# Reading a minibinder's interface with CyaY, swap by swap

The binder covers a face of the iron-sulfur cluster assembly protein CyaY, from Gammaproteobacteria, built mainly of β-strands. Hydrophobic side chains lie among small polar ones on this surface, with charged residues nearby.

Target sequence: MNEAEFLAEAEATLLALEDAIDECEGALDFESSSGILTIDCEDTDTQVIVSRQLAMQQIWVAAKSGGFHCQWDDGQWRCTTTGESLHELLNRVLTEQSDGPITL

Starting binder, 94 residues: QRRRRRRRGRRRSSRSSRIIRRIIRLLMFLFQNEDLDIDERIDKAKKLYKELKDEIESNDELDEDDRKFLYNLLQMLKEYLDYLEKKRRRERNQ

A model of the two together, with the target as the first chain:
């Protein structure tokens, strides 16, 4: 994946996450700037951060349970340490930081 | 049924929220600056690592959850720095 392809896929991914968070009424809010998506977990007043990282061509996820690196793998973002897709990872860490299940 | 969408823009006056957002902006600057060569990037990553570490250790107003979260960010920054240093070392050995 070249840099332009990475930036396009990462941007599309972050925008799709913003749309999905908008549909999580009362549980999640977000703030977005320059390739960093800050997700506010309303129930616990904690945060999950999703950031594109061009130098490594990854999407980084920082959560209370740890830091995670997602790499583009055959049409999806996959966490390099857990094997989860980005969506699976986010649903897990957001659920851990919320009073109920979160599905994006 | 009539509902307003939940909006961001919460006016968080919590000191922890301000610190976290400040650190995020510094990470944004580091990660989004395409003009840095490998040496400059390492130098800026080291400076940010020190700043984040100092903030975590010196700020008595952080609660346990915020401190844990910031340590996870510190760890991610450490991994980034290690990656950059290994990359530079490999390039020298060619």
């Amino acid at each position: 994946m070249n840099e332009a392809e990475f930036l396009a896929e990462a941007e599309a991914t972050l925008l799709a996450l913003e749309d999905a968070i908008d549909e999580c009424e009362g549980a999640l809010d977000f703030e977005s700037s320059s390739g960093i998506l800050t997700i506010d977990c309303e129930d616990t007043d904690t945060q999950v951060i999703v950031s594109r990282q061009l130098a490594m061509q990854q999407i980084w996820v920082a959560a209370k349970s740890g830091g995670f690196h997602c790499q583009w793998d055959d049409g999806q973002w996959r966490c390099t340490t857990t094997g989860e897709s980005l969506h699976e990872l986010l649903n897990r860490v957001l659920t851990e930081q919320s009073d109920g299940p979160i599905t994006l | 049924q009539r509902r307003r969408r939940r909006r961001r823009g919460r006016r968080r006056s919590s000191r922890s929220s301000r610190i976290i957002r400040r650190i995020i902006r510094l990470l944004m600057f580091l990660f989004q600056n395409e003009d840095l060569d490998i040496d400059e990037r390492i130098d800026k990553a080291k400076k940010l690592y020190k700043e984040l570490k100092d903030e975590i250790e010196s700020n008595d107003e952080l609660d346990e959850d915020d401190r844990k979260f910031l340590y996870n960010l510190l760890q991610m920054l450490k991994e980034y720095l290690d990656y950059l240093e290994k990359k530079r070392r490999r390039e020298r050995n060619q």

The binder initially lays helix 1 across the target's I36 and I49, and helix 3 across its W60 and A62. An arginine-rich N-terminal loop reaches toward acidic target residues.

Each effect comes from comparing modelled complexes, so structures and outcomes alike are computed rather than measured. Every swap is in the binder, and each variant is judged against the reference, the best design up to that point.

## 1. K68Y

K68Y, in helix 3, is predicted to be neutral. The lysine lies against the target's K64, whereas the tyrosine rests on target G66. The binder also shifts, bringing its R10 against target T44. One peripheral contact seems to replace another of similar worth, and the starting design remains the reference.

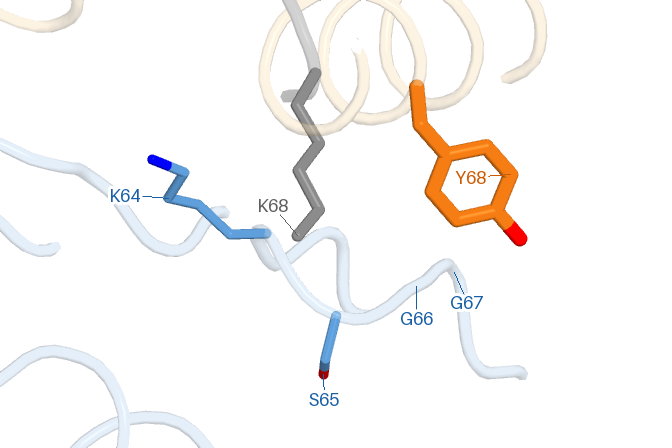
K68Y near target K64, S65, G66 and G67, with the old side chain gray, the new one orange and target residues blue. These views use one predicted model apiece and draw its polar contacts as dashes; the text counts only contacts that most of the models share.

## 2. R8Y and K68R

Pairing R8Y in the N-terminal loop with K68R leaves predicted affinity about the same. Neither residue at position 8 has a steady target contact. Arginine at 68 only grazes target K64, while binder Q32 gains a contact with target S34. Position 68 appears tolerant, and neither swap is kept.

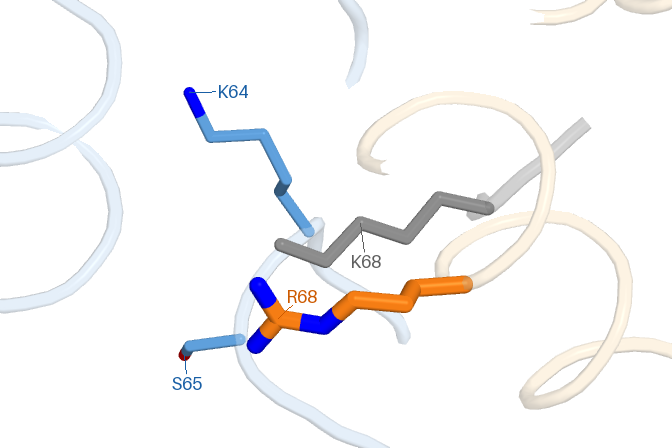
K68R beside target K64 and S65.

## 3. R4V and M76F

With R4V in the N-terminal loop and M76F in helix 3, predicted affinity increases. Position 4 has no lasting contact before or after. The methionine spreads over target W60, V61, A62 and G67; in the shifted pose, the phenylalanine concentrates on W60. A rigid aromatic ring is a plausible partner for tryptophan, although the effects of the two swaps cannot be separated. This variant becomes the reference.

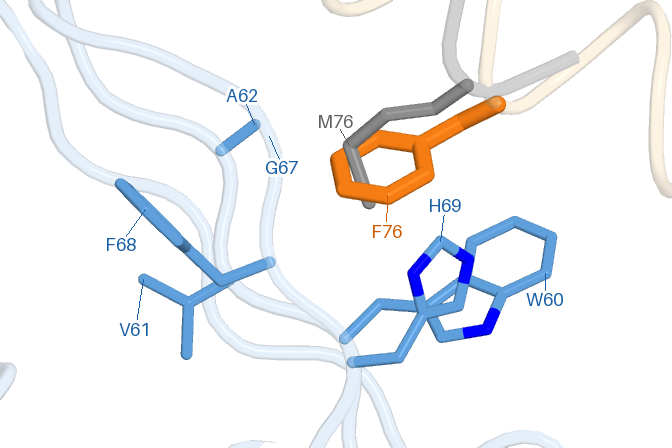
M76F with target W60, V61, A62, G67, F68 and H69.

## 4. I24F and N72Y

The combination of I24F in helix 1 and N72Y in helix 3 is predicted to be strongly deleterious. In the reference, I24 nestles against target T38, Q47 and I49, while N72 hydrogen-bonds to the backbone of target A63 and touches G66. The variant cannot be placed reliably, so its contacts are unknown. Either large ring might crowd the interface, and both are dropped.

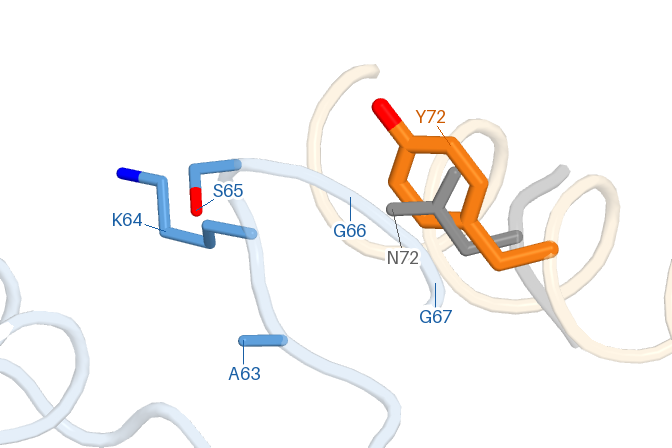
N72Y near the target segment from A63 to G67.

## 5. M28H

M28H, in helix 1, is predicted to be beneficial. Methionine touches the target's S32, S33 and I36. Histidine retains these neighbors, adds target E31, and hydrogen-bonds to target S33 and T38. Its ring offers both a flat surface and polar nitrogens, which probably suits this hydroxyl-rich patch.

Helix 3 gains contacts too: binder L73 meets target W60, binder E79 hydrogen-bonds to target Q53, and binder Y83 reaches target L54. H28 joins the reference.

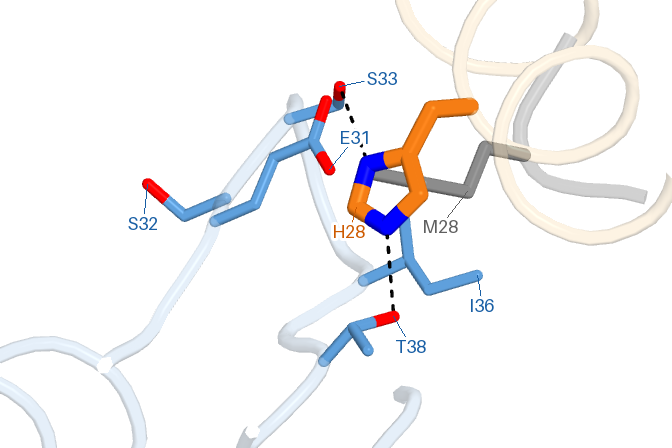
M28H among target E31, S32, S33, I36 and T38.

## 6. I24H

For I24H, the predicted effect is strongly negative. Histidine hydrogen-bonds to target T38 and touches I36 and I49, but gives up isoleucine's contact with Q47. The pose shifts, and despite some new contacts elsewhere, binder R21 loses its salt bridge to target D45 and binder L27 leaves target I36. A new hydrogen bond apparently cannot make up for disturbing a close aliphatic fit. I24 stays.

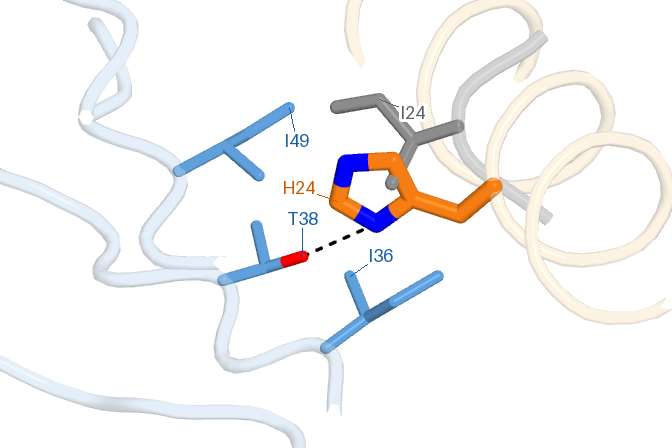
I24H with target I36, T38 and I49, the old binder superimposed on the new pose.

## 7. Y83R

Y83R, farther along helix 3, is predicted to be harmful. Tyrosine lies on the target's L54 and A55, whereas arginine contacts A55 and M56. Binder E79 also loses its hydrogen bond to target Q53. This nonpolar loop probably suits a broad ring better than a flexible, charged chain, and the reference keeps Y83.

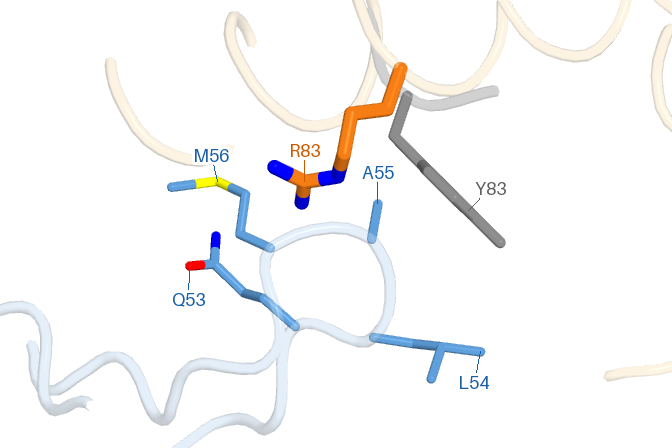
Y83R beside target Q53, L54, A55 and M56.

## 8. H28Q

Predicted affinity decreases with H28Q. Of histidine's contacts, glutamine retains only target I36, losing the hydrogen bonds to S33 and T38. The binder moves, its I24 leaving target T38 and Q47 and its R21 parting from target D45. Polarity alone seems insufficient: the ring may hold its bonding atoms where a flexible amide does not. H28 is retained.

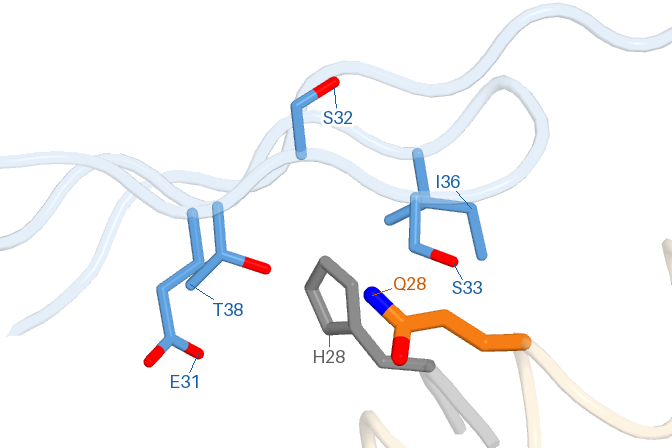
H28Q with target E31, S32, S33, I36 and T38.

## 9. R12Y and I24V

Together, R12Y in the N-terminal loop and I24V are predicted to be deleterious. R12 lies against target D45, which tyrosine merely brushes. Valine, one carbon shorter than isoleucine, still touches target T38 but no longer Q47 or I49. Either loss could account for the result, and the reference is unchanged.

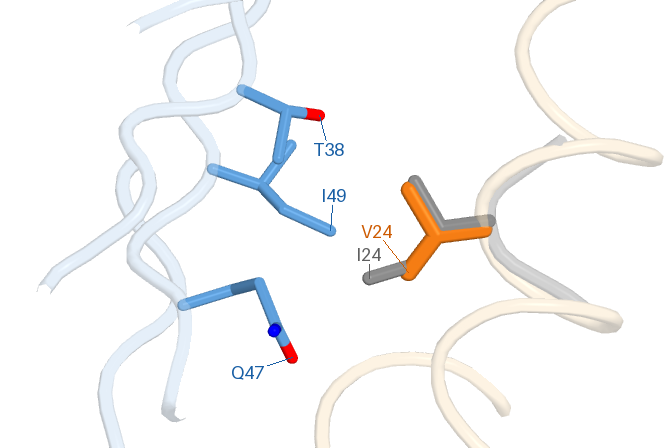
I24V facing target T38, Q47 and I49.

## 10. R12Q and L73Y

Combining R12Q with L73Y in helix 3 makes predicted affinity decrease sharply. Glutamine hardly reaches target D45. Leucine spans target I49 and W60, while the larger tyrosine contacts I49 and A62 in an altered pose. Binder S17 and R21 both lose their bonds to target D45, though binder R10 picks up a salt bridge there and R21 turns to target E31. The bulky ring may displace the helices, but the lost arginine could also matter. Neither swap is kept.

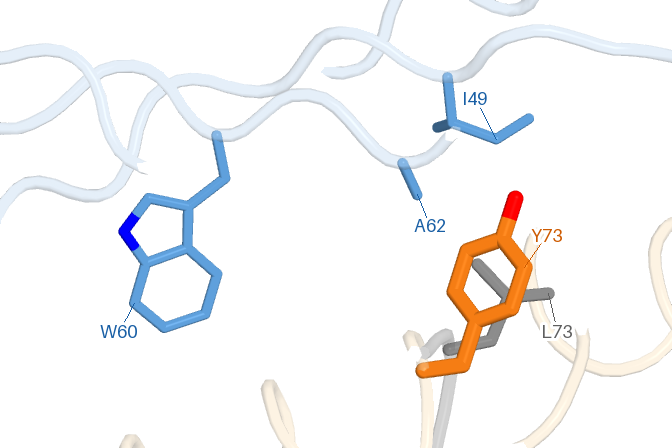
L73Y among target I49, W60 and A62.

## 11. F76P and E79Y

F76P and E79Y, both in helix 3, have a large negative predicted effect. Proline still touches target W60 but loses phenylalanine's contact with S51. Tyrosine lies against target M56 and H69, without glutamate's hydrogen bonds to Q53 and H69. Binder L73 also separates from target W60. Proline lacks the backbone NH that a helix needs, so distortion may compound the lost bonds. The pair is set aside.

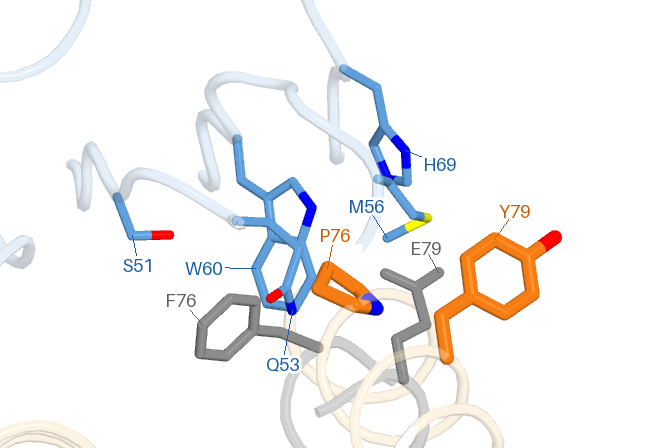
F76P and E79Y with target S51, Q53, M56, W60 and H69.

## 12. R12D

On its own, R12D is predicted to be harmful. Arginine rests against target D45, while aspartate makes only glancing contact. The swap shortens the side chain and puts a negative charge near the target's acidic E42, D43 and D45. Lost reach and repulsion are both plausible causes, and the former also fits the tyrosine and glutamine variants. R12 remains.

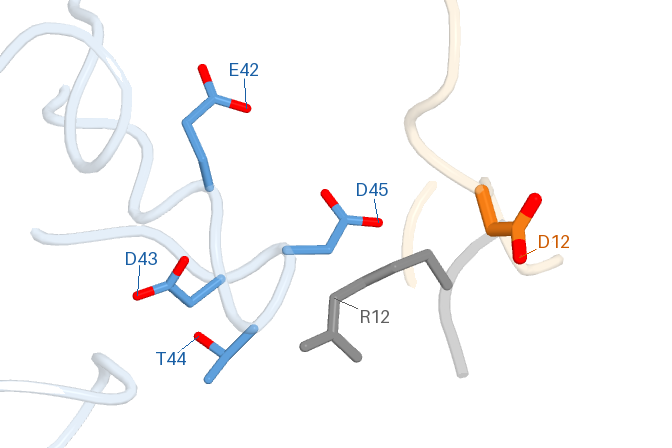
R12D near target E42, D43, T44 and D45.

## 13. Q1K

Q1K, at the binder's N-terminus, is predicted to be harmless. Neither side chain settles against the target, so the added positive charge has no evident partner. The swap is not carried forward.

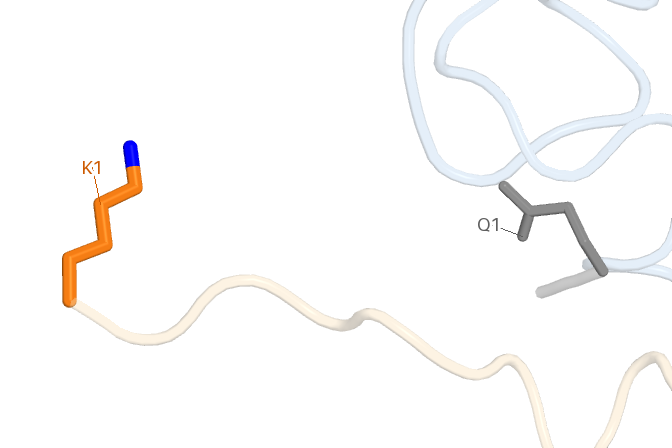
Q1K, with the old binder superimposed on the new pose and no target residue close enough to draw.

## 14. R10N

The predicted effect of R10N, in the N-terminal loop, is neutral. Neither residue holds a steady target contact. Elsewhere, binder H28 settles against target T38 and binder N72 loses its hydrogen bond to the backbone of target G66. Unlike R12, this arginine appears dispensable, but with no gain the reference stands.

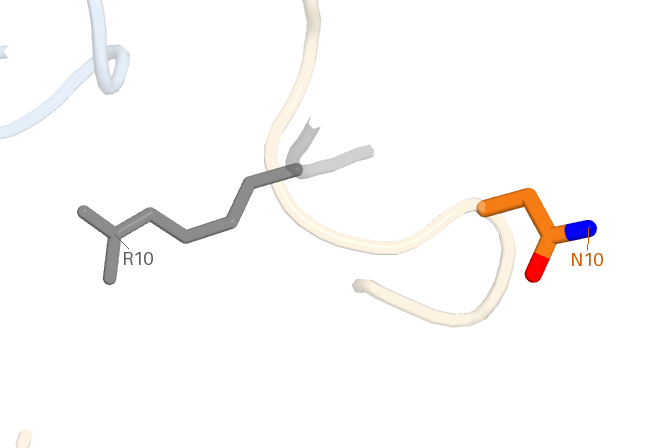
R10N, with the old binder overlaid on the new pose and no target residue near enough to show.

## 15. R21H and E34G

R21H in helix 1, together with E34G in the loop after it, is predicted to be deleterious. Arginine forms salt bridges with target D40 and D45; the shorter, mostly uncharged histidine only skims D45 and Q47. Glycine removes the hydrogen bond from binder E34 to target S34. Both swaps sacrifice polar interactions, so the cost cannot be assigned to one, and both are discarded.

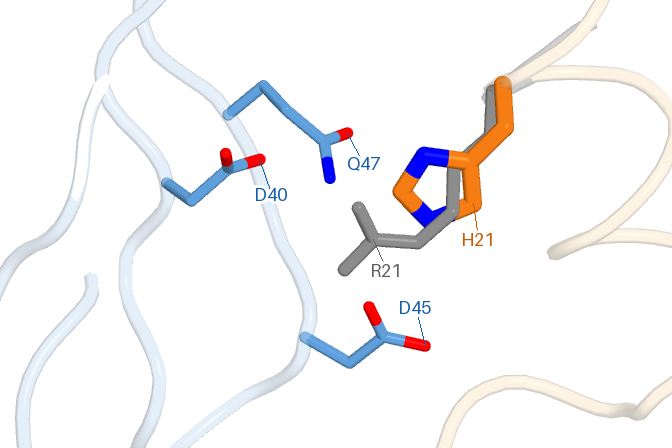
R21H beside target D40, D45 and Q47.

## 16. R6P and N72A

R6P in the N-terminal loop and N72A are jointly predicted to be helpful. Position 6 makes no steady contact either way. Asparagine hydrogen-bonds to the backbone of target A63 and G66, whereas alanine only lightly touches target W60, A62, G66 and G67. Binder H28 gains contact with target T38, as it did in the neutral variant 14.

The contacts do not readily explain the gain. Alanine favors helices and needs little room, which may help, but the proline could also contribute. Both swaps enter the reference.

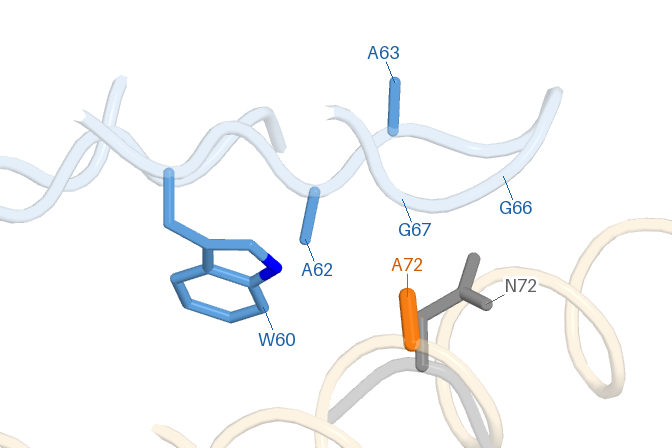
N72A facing target W60, A62, A63, G66 and G67.

## 17. I24A and D66Q

Predicted affinity decreases when I24A accompanies D66Q in helix 3. Alanine scarcely reaches target T38 and I49 and loses Q47, while glutamine gives up aspartate's salt bridge to target K64. The pose also shifts. An underfilled site and a missing charge pair could each contribute, and the reference holds.

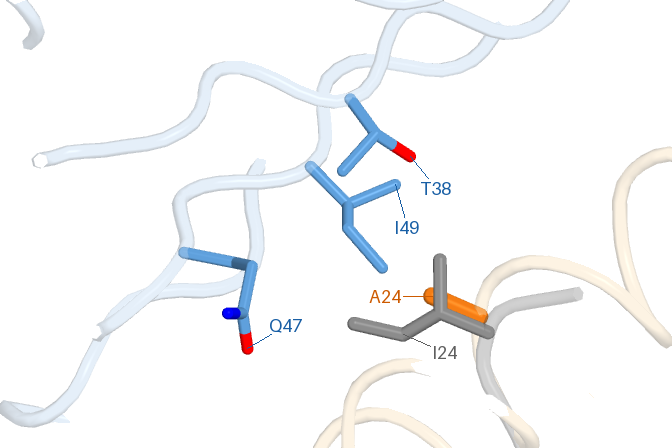
I24A opposite target T38, Q47 and I49.

## 18. R3E and I24A

Coupling R3E in the N-terminal loop with I24A is predicted to be very harmful. Alanine again makes only faint contact with target T38 and I49. In helix 3, binder L73, E79 and Y83 lose target W60, Q53 and L54, respectively, while binder F76 gains target V61 and A62.

Position 3 has no steady contact in either design, though the starting R3 paired with target E25. Reversing its charge near an acidic protein might deepen the loss, but this is not tested alone. Neither swap is adopted.

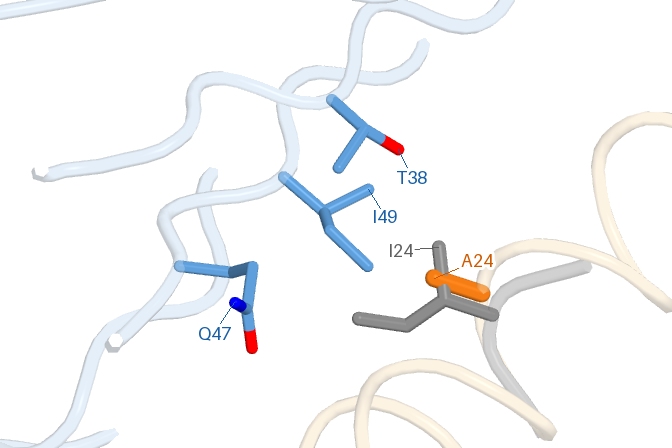
I24A with target T38, Q47 and I49.

## 19. F69A

F69A, in helix 3, is predicted to be severely deleterious. The phenylalanine covers target Q47, I49, A62 and A63, and with alanine there is no trustworthy placement of the binder. The ring probably serves as a hydrophobic anchor that a methyl group cannot replace. F69 stays.

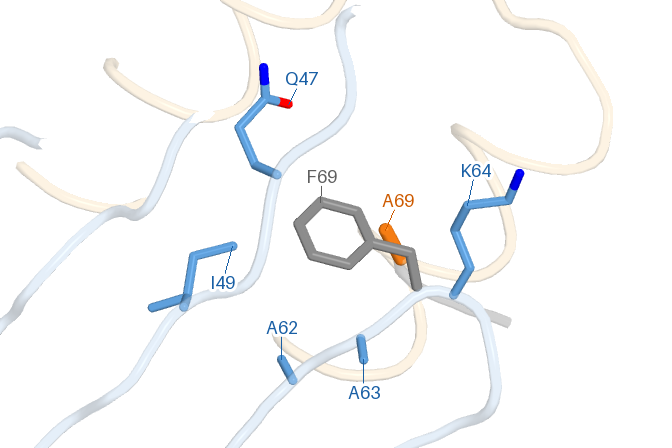
F69A with target Q47, I49, A62, A63 and K64.

## The final design

Variant 16 is the best overall, carrying R4V, R6P, M28H, N72A and M76F. Its predicted affinity is far higher than that of the start, and its interface is modelled with confidence.

Final sequence: QRRVRPRRGRRRSSRSSRIIRRIIRLLHFLFQNEDLDIDERIDKAKKLYKELKDEIESNDELDEDDRKFLYALLQFLKEYLDYLEKKRRRERNQ

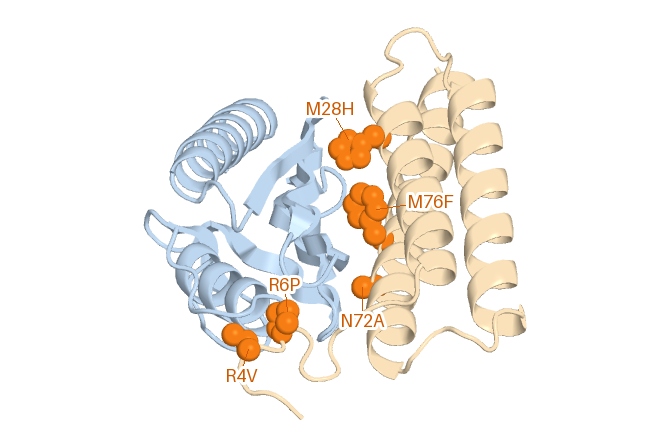
The final complex, with the target pale blue, the binder pale orange and side chains that differ from the start as orange spheres.

## What the predictions favor against CyaY

The predictions favor a well-fitted hydrophobic center around the target's I49, with binder F69 supplying a large ring and binder I24 a medium, branched aliphatic chain. Every variant replacing I24 fares worse, though only histidine is tested alone. Binder L73 and F76 cover target W60, and small A72 is accommodated nearby; the evidence for these three comes from paired swaps.

Around that center, the modelled preferences are specific. At binder position 28, histidine bonds to target S33 and T38 and outperforms both methionine and glutamine. At position 83, tyrosine suits target L54 and A55 better than arginine. Binder R12 and R21 bring long, positive side chains to the target's acidic D40 and D45 region. Binder D66 pairs with target K64, and binder E79 with target Q53 and H69, although neither is tested separately.

The predictions argue against shrinking F69, making position 24 polar, or placing an acid at 12. More tentatively, they discourage bulky rings at 24, 72 and 73, and proline within helix 3. Binder positions 1, 8, 10 and 68 appear to tolerate the swaps tried, with little to gain from them.